The target is a DUF4143 domain-containing protein from Hyphomicrobiales bacteria, and the sequence here may be just one domain of it. The site spans several β-strands, their adjoining loops and a helix, mixing hydrophobic side chains with many charged ones. The binder is a nanobody.

Target sequence: MFGEILKLASGGHTRFEFSHFRDKQQNEVDIVIEDRRGRVVGIEIKAAASVSSSDFSGLRILAEACGEQFVSGIVLYDHNKVIPFGERLSAVPISALWH

Starting nanobody: QVQLVESGGGLVQAGGTLKLSCAASGSLFAYLRYAWYRQAPGKQRELVASIGVAGWTDYADSVKGRFTISKDNAENTLYLRMNSLKPEDTAVYYCKAIRGLRGGEINYWGQGTQVTVSS

Modelled complex:
């Protein structure tokens, strides 16, 4: 998982921008990664062994507002399974960062 | 629905500094891409600067090194800091918001703010 993000970053001489933001409704995306072409990945980090649909609220808003430029949205959580939560959205084990 | 209102324009002498603001309404501010455009009398509207969702910036060659685009997601406000202003920078400045769609995009425009640079 983290290796795939790094592959996107190394696909040329383009740097990535990283940010954290929260909207007025308190939806939050911990990390937003953007390349020079405007492609976007969103990452939310949860200190929990389970996830629910509400954990993806900021990622869904990001996906809808970015349209075709949205590549993937990930909630990193404290468990051992990858769980899909719809198109381009998944819950991914934090441990996947170390492989 | 996004509404955009520019402010901060005015009359300034050459070499001066101005900071434009663009207040955005709605809940989507942090998730959109933004740009500043300008239109001088008798000319077509041209791109000045753009900023992406995570902060990727780009500038027209004529303003590089003098202008800085930025945004504040907590205040739903886009900025353009303009240094070393020249008479050629005289124009109406417009902010633009861009919402992505499958197969396209929606553009939202402000009404503009006048910047006049005297020699």
């Amino acid at each position: 998982m983290f290796g795939e993000i790094l592959k996107l970053a190394s696909g040329g001489h383009t740097r990535f921008e990283f940010s954290h933001f929260r909207d007025k409704q308190q939806n939050e995306v911990d990390i937003v990664i953007e390349d020079r072409r405007g492609r976007v990945v969103g990452i939310e980090i949860k200190a929990a062994a389970s996830v629910s649909s509400s954990d993806f609220s900021g990622l869904r808003i990001l996906a809808e507002a970015c349209g075709e430029q949205f590549v993937s949205g990930i909630v990193l959580y404290d468990h051992n399974k990858v769980i899909p939560f719809g198109e381009r959205l998944s819950a991914v084990p934090i441990s996947a960062l170390w492989h | 629905q996004v509404q955009l209102v520019e402010s901060g324009g005015g009359l300034v002498q050459a070499g001066g500094t101005l900071k434009l603001s663009c207040a955005a309404s709605g809940s989507l501010f942090a998730y959109l891409r933004y740009a500043w455009y300008r239109q001088a009398p008798g000319k077509q509207r041209e791109l000045v600067a753009s900023i992406g969702v995570a902060g990727w910036t780009d500038y027209a060659d004529s303003v590089k090194g003098r202008f800085t685009i930025s945004k504040d997601n907590a205040e739903n406000t886009l900025y353009l800091r303009m240094n070393s202003l020249k008479p050629e920078d005289t124009a109406v400045y417009y902010c633009k918001a861009i919402r992505g769609l499958r197969g396209g995009e929606i553009n939202y425009w402000g009404q503009g703010t006048q910047v006049t640079v005297s020699s």

Numbering runs sequentially along each chain and follows no antibody scheme. All structures and outcomes here are computed, not measured. Each trial edits the reference, meaning the best nanobody so far, and is compared with it.

## Trial 1: Gly100Arg

Gly100, in the binder's CDR3, forms a backbone-to-backbone hydrogen bond with Ala65 on the target helix. Incorporating Gly100Arg is predicted to reduce affinity, so the edit is dropped. No reliable bound structure emerges to explain why.

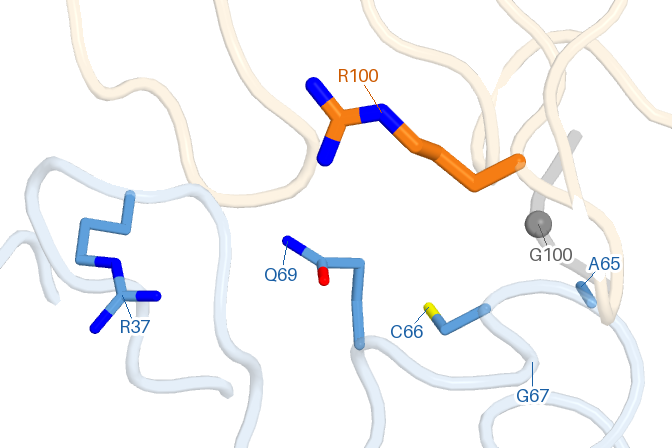
Gly100Arg near target Ala65, Cys66 and Gln69, with the old residue gray, the new one orange and the target's residues blue. Only one of the repeated predictions is pictured each time, with dashes for its possible hydrogen bonds; the description keeps to bonds found in a majority of the models.

## Trial 2: Tyr34His and Leu101Arg

Tyr34 in CDR1 has no consistent target contact, while Leu101 in CDR3 grazes target Gly67 and Glu68. The predicted binding verdict is an improvement, and both edits enter the reference. His34 and Arg101 engage the target no more than their predecessors, and CDR2 even loses some contact. Arginine may suit the acidic neighborhood, but neither edit can be credited alone.

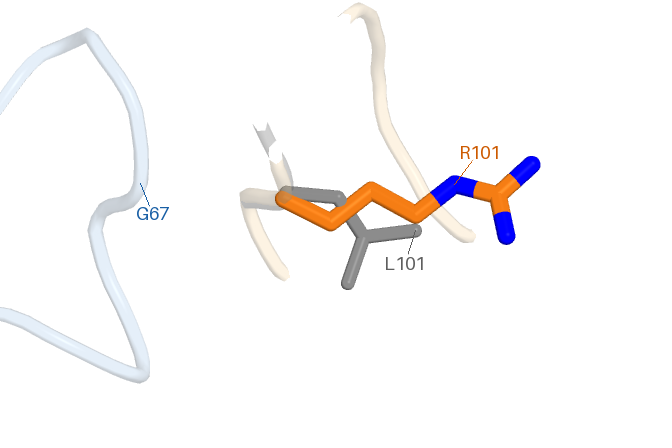
Leu101Arg beside target Gly67.

## Trial 3: Tyr31Leu and Gly100Tyr

Tyr31 in CDR1 nestles among target Phe21, Asp23, Ile61, Leu62 and Ala65, hydrogen-bonding to Asp23. Gly100 holds the backbone of target Ala65. Modelled affinity after these edits stands far below that of the reference, and both are discarded. The binder cannot be placed with confidence, and either edit could be responsible.

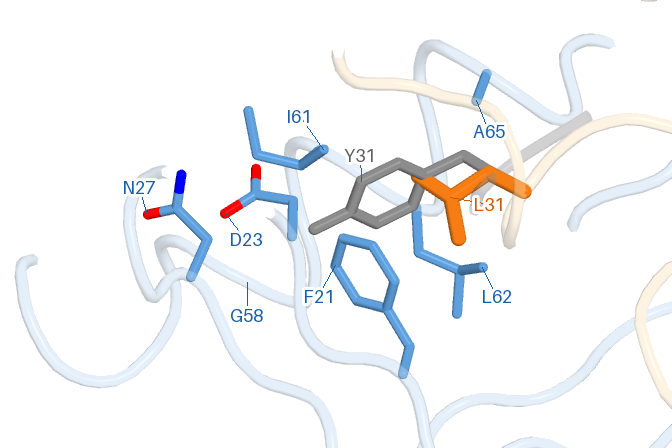
Tyr31Leu among target Phe21, Asp23, Ile61 and Leu62.

## Trial 4: Gly100Arg

This edit returns on the updated reference, where Gly100 still bonds to target Ala65. Incorporating it is again expected to reduce affinity, so glycine stays. Arg100 keeps the backbone bond and reaches target Cys66 and Gln69, while binder Arg33 gains a salt bridge to target Glu34. These gains do not explain the loss; perhaps the loop needs glycine's backbone freedom.

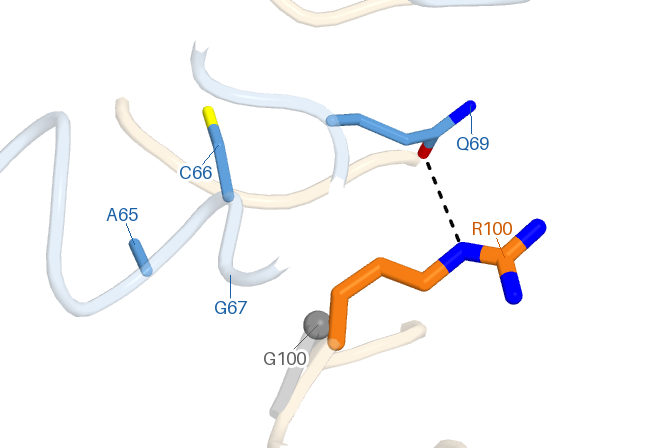
Gly100Arg with target Ala65, Cys66, Gly67 and Gln69.

## Trial 5: Val53Ile

Val53 in CDR2 hydrogen-bonds through its backbone to Glu34 on a target strand. Predicted binding with Val53Ile is steady, and valine is retained. Ile53 makes the same bond, which plausibly leaves the extra carbon with little to do. Added bonds from binder Trp56 to the target backbone bring no clear benefit.

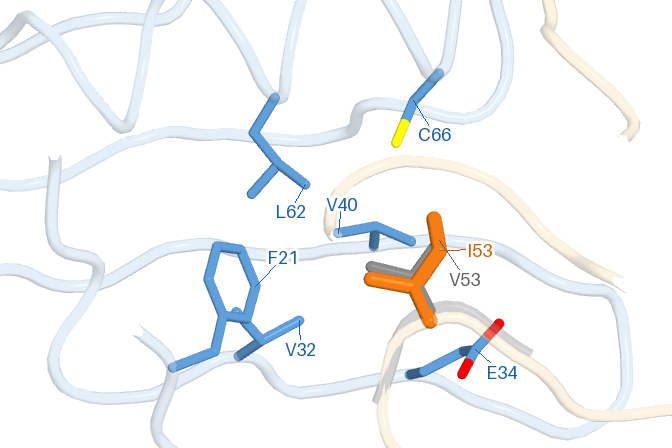
Val53Ile near target Phe21, Val32 and Glu34.

## Trial 6: Trp56Tyr

Trp56 in CDR2 lies against target Arg15, Phe16, Glu17 and Arg36. Computed affinity after Trp56Tyr stands about level with the reference, which is unchanged. Tyr56 hydrogen-bonds to target Arg15 and, through its backbone, to Glu34, while also touching Glu17, Asp35 and Arg36. Either aromatic ring seems able to cover this charged patch.

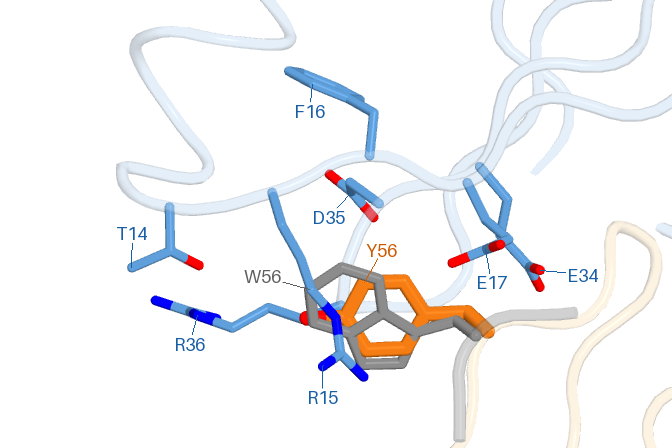
Trp56Tyr against target Arg15, Glu17, Glu34 and Arg36.

## Trial 7: Tyr31Met

Binder Tyr31 bridges target Phe21 and the helix while bonding to Asp23. Incorporating Tyr31Met is predicted to weaken binding, and the edit is set aside. Methionine still touches target Phe21, Ile61 and Leu62 but loses Asp23 and Ala65. Hydrophobic bulk alone apparently cannot replace a rigid ring with a hydrogen-bonding tip.

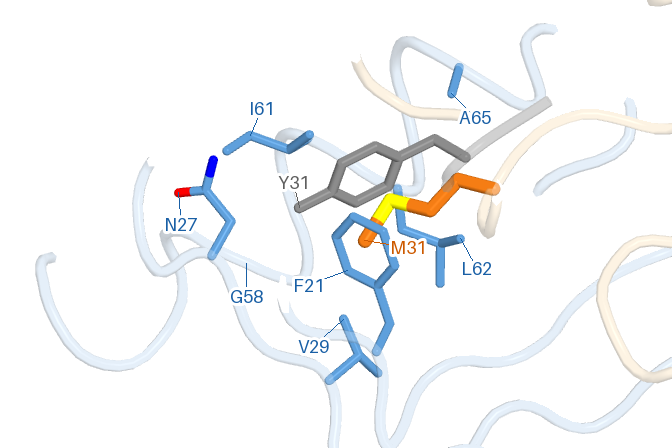
Tyr31Met among target Phe21, Ile61, Leu62 and Ala65.

## Trial 8: Ala30Pro

Ala30 in CDR1 rests on target Phe21 and Asp23. The modelled verdict on Ala30Pro is improved binding, and proline joins the reference. It touches the same residues, while in CDR2 Ala54 gains target Phe18, and Gly55 and Trp56 gain hydrogen bonds to target Glu34. Proline restricts the backbone and may hold CDR1 in a shape that seats the whole binder better.

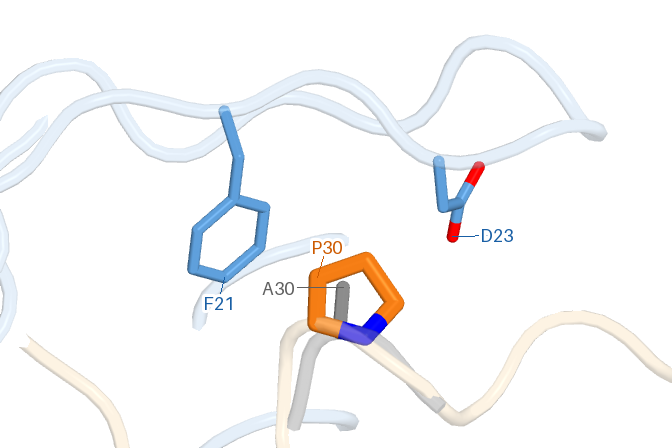
Ala30Pro beside target Phe21 and Asp23.

## Trial 9: Tyr31Val and Val53Ser

Binder Tyr31 contacts target Phe21, Asp23, Ile61 and Leu62, and Val53 bonds to target Glu34. Predicted affinity after the pair falls below that of the reference, so neither is kept. Ser53 preserves the backbone bond, whereas Val31 touches target Phe21, Leu62 and Ala65 but misses Asp23 and Ile61. That echoes Tyr31Met, though the serine may also contribute.

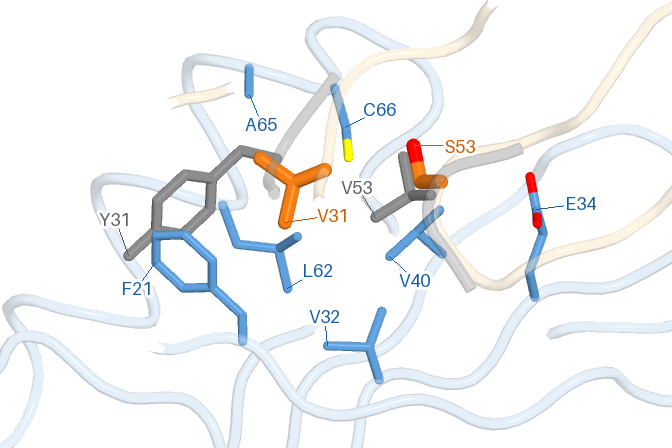
Tyr31Val and Val53Ser with target Phe21, Glu34, Leu62 and Ala65.

## Trial 10: Pro30Ala and Arg99Tyr

Binder Pro30 sits on target Phe21 and Asp23, and Arg99 in CDR3 only brushes target Ala65. Incorporating both edits is expected to leave affinity about the same, so the reference stands. Ala30 retains only Phe21, Tyr99 leans on target Glu64 and Ala65, and binder Arg102 gains a salt bridge to target Glu68. A gain in CDR3 might be offsetting the loss of proline.

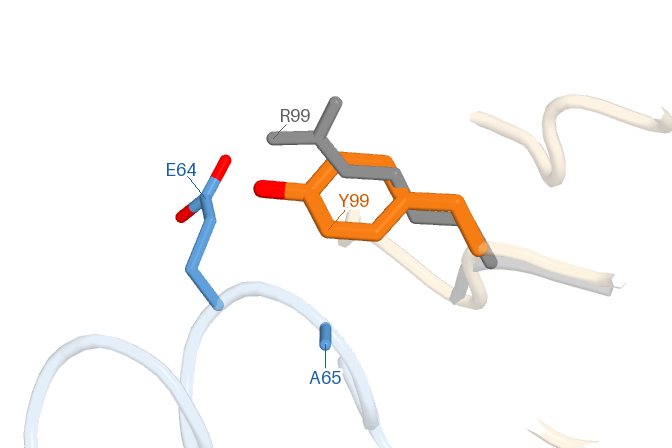
Arg99Tyr beside target Glu64 and Ala65.

## Trial 11: Leu28Asn

Leu28 in CDR1 makes glancing contact with target Ile61. Computed binding with Leu28Asn worsens, and leucine stays. Asn28 touches Ile61 just as lightly, but the binder's framework residue Asn76 loses target Lys24. The local contacts explain little; leucine may help support the loop's shape.

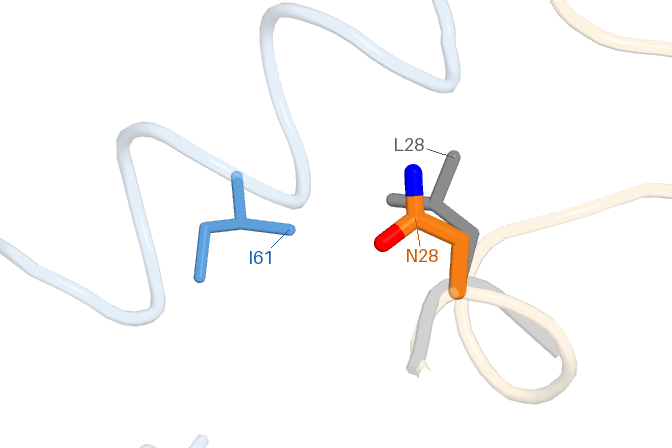
Leu28Asn near target Ile61.

## Trial 12: Pro30Tyr

Binder Pro30 lies against target Phe21 and Asp23. Modelled affinity after Pro30Tyr stands far below that of the reference, which keeps proline. Tyr30 holds both contacts and adds a hydrogen bond to the backbone of target Arg22. However, binder Ala54 loses target Phe18 and binder Asn76 loses target Lys24, suggesting that the large ring shifts how the nanobody sits.

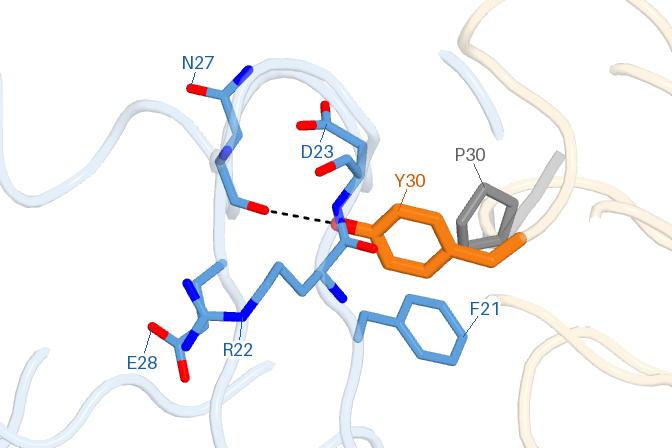
Pro30Tyr with target Phe21, Arg22 and Asp23.

## Trial 13: Trp56Asp

Binder Trp56 now covers target Arg15 to Glu17 and Glu34 to Arg36, bonding to the backbones of Glu34 and Asp35. Incorporating Trp56Asp is predicted to reduce affinity, and it is not adopted. Aspartate has a backbone bond to target Glu34 but gives up most of the packing and puts a negative charge beside target Glu17. Lost coverage and repulsion probably both matter.

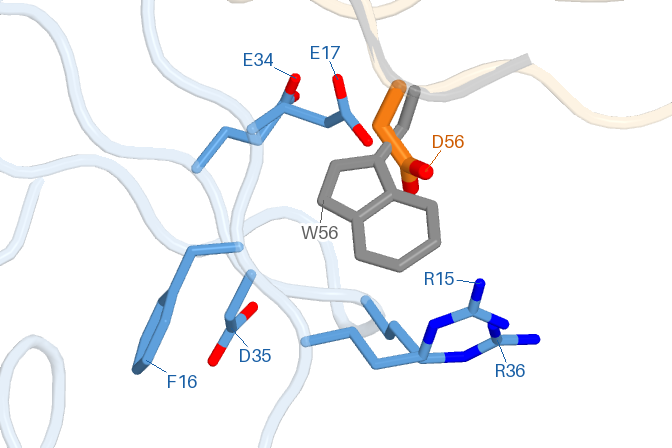
Trp56Asp near target Arg15, Glu17, Glu34 and Arg36.

## Trial 14: Gly103Tyr

Gly103 in CDR3 makes a backbone hydrogen bond to target Glu68. The predicted verdict on Gly103Tyr is steady binding, so glycine remains. Tyr103 finds no lasting contact, which suggests that the bond is dispensable.

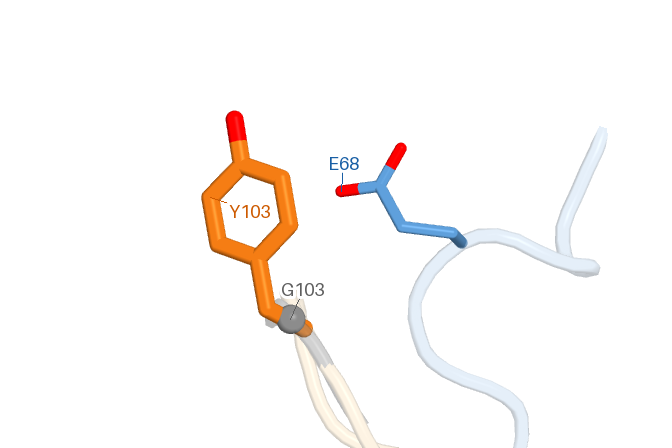
Gly103Tyr near target Glu68.

## Trial 15: Gly55Asn

Gly55 in CDR2 bonds through its backbone to target Glu34. Computed affinity after Gly55Asn is roughly level with the reference, and the edit is not carried forward. Asn55 loses the bond and only skims target Glu17, Ser19 and Glu34. Neighboring CDR2 residues may be enough to hold the loop in place.

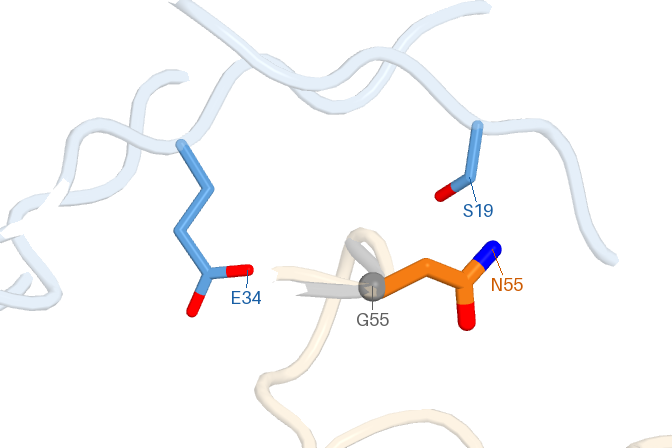
Gly55Asn beside target Ser19 and Glu34.

## Trial 16: Arg99Asn

Binder Arg99, salt-bridged to target Glu64 in the starting design, only grazes target Ala65 in the reference. Incorporating Arg99Asn is predicted to boost affinity, making this the new reference. Asn99 settles against Ala65, binder Arg102 gains target Gly67 and Glu68, and binder Ser27 gains target Asp23. Replacing a long, underused side chain may let CDR3 fit the helix better, although Tyr99 also packs there, so size is unlikely to be the whole story.

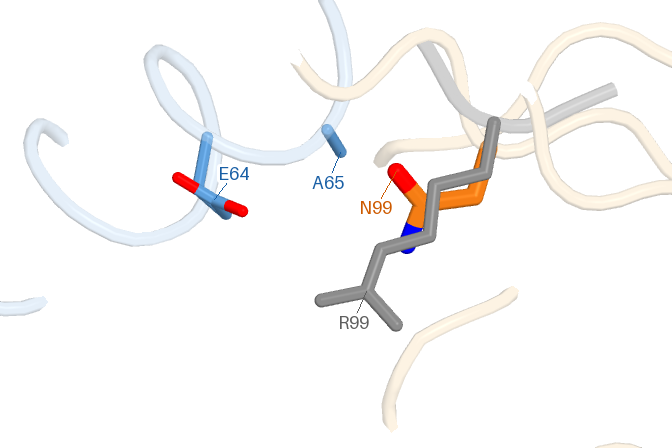
Arg99Asn beside target Glu64 and Ala65.

## Trial 17: Gly55Lys

Binder Gly55 still has its backbone bond to target Glu34. The modelled verdict on Gly55Lys is weaker binding, so glycine stays. Lys55 keeps the bond but forms no salt bridge despite the nearby acids, and binder Ser27 loses target Asp23. The local contacts offer no clear cause.

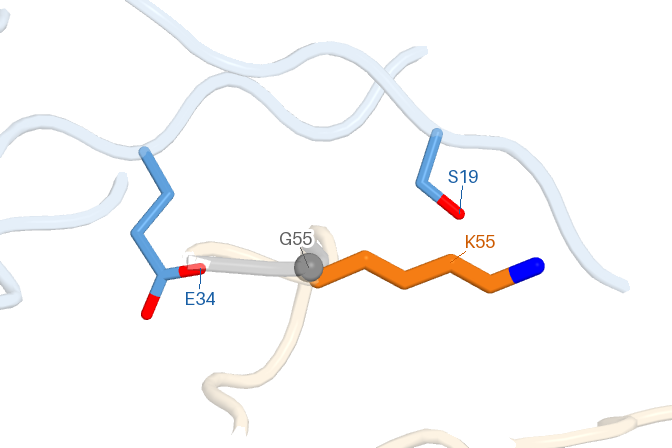
Gly55Lys beside target Ser19 and Glu34.

## The resulting design

The best design comes from trial 16 and carries Ala30Pro, Tyr34His, Arg99Asn and Leu101Arg. It is predicted to bind far better than the starting nanobody, with a confidently modelled interface.

Final sequence: QVQLVESGGGLVQAGGTLKLSCAASGSLFPYLRHAWYRQAPGKQRELVASIGVAGWTDYADSVKGRFTISKDNAENTLYLRMNSLKPEDTAVYYCKAINGRRGGEINYWGQGTQVTVSS

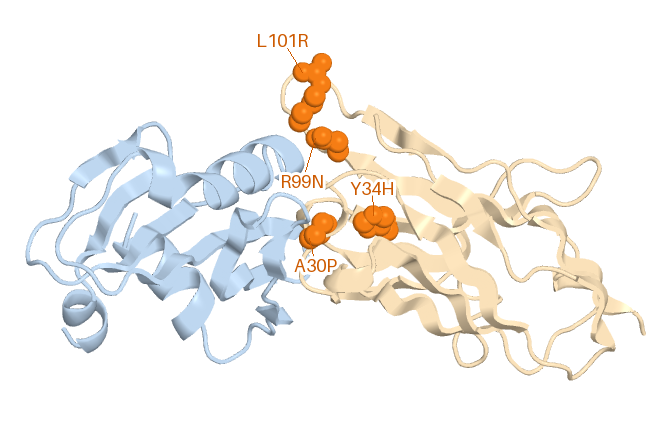
The final complex, with the target pale blue, the binder pale orange and the side chains that differ from the start as orange spheres.

## What this target wants

The predictions favor two aromatic anchors on the binder. Tyr31 fits between target Phe21, Ile61 and Leu62 while hydrogen-bonding to Asp23. Tryptophan or tyrosine at 56 covers the patch around target Arg15, Glu17 and Arg36. Backbone hydrogen bonds support these anchors, running from CDR2 to target Glu34 and from Gly100 to target Ala65.

Around that core, the models prefer a binder with compact proline at 30, leucine at 28 and asparagine at 99, plus His34 and Arg101, which are tested only together. Binder Arg102 ends up salt-bridged to target Glu68 and Glu87, though no edit probes it. Isoleucine at 53, asparagine at 55 and tyrosine at 103 are tolerated.

The predictions argue against replacing Tyr31 with a nonaromatic residue, and against a bulky ring at 30, an acid at 56, lysine at 55 or arginine at 100. As Tyr30 and Arg100 show, a side chain can add contacts and still lower predicted affinity, so each edit is best judged by how the whole interface responds.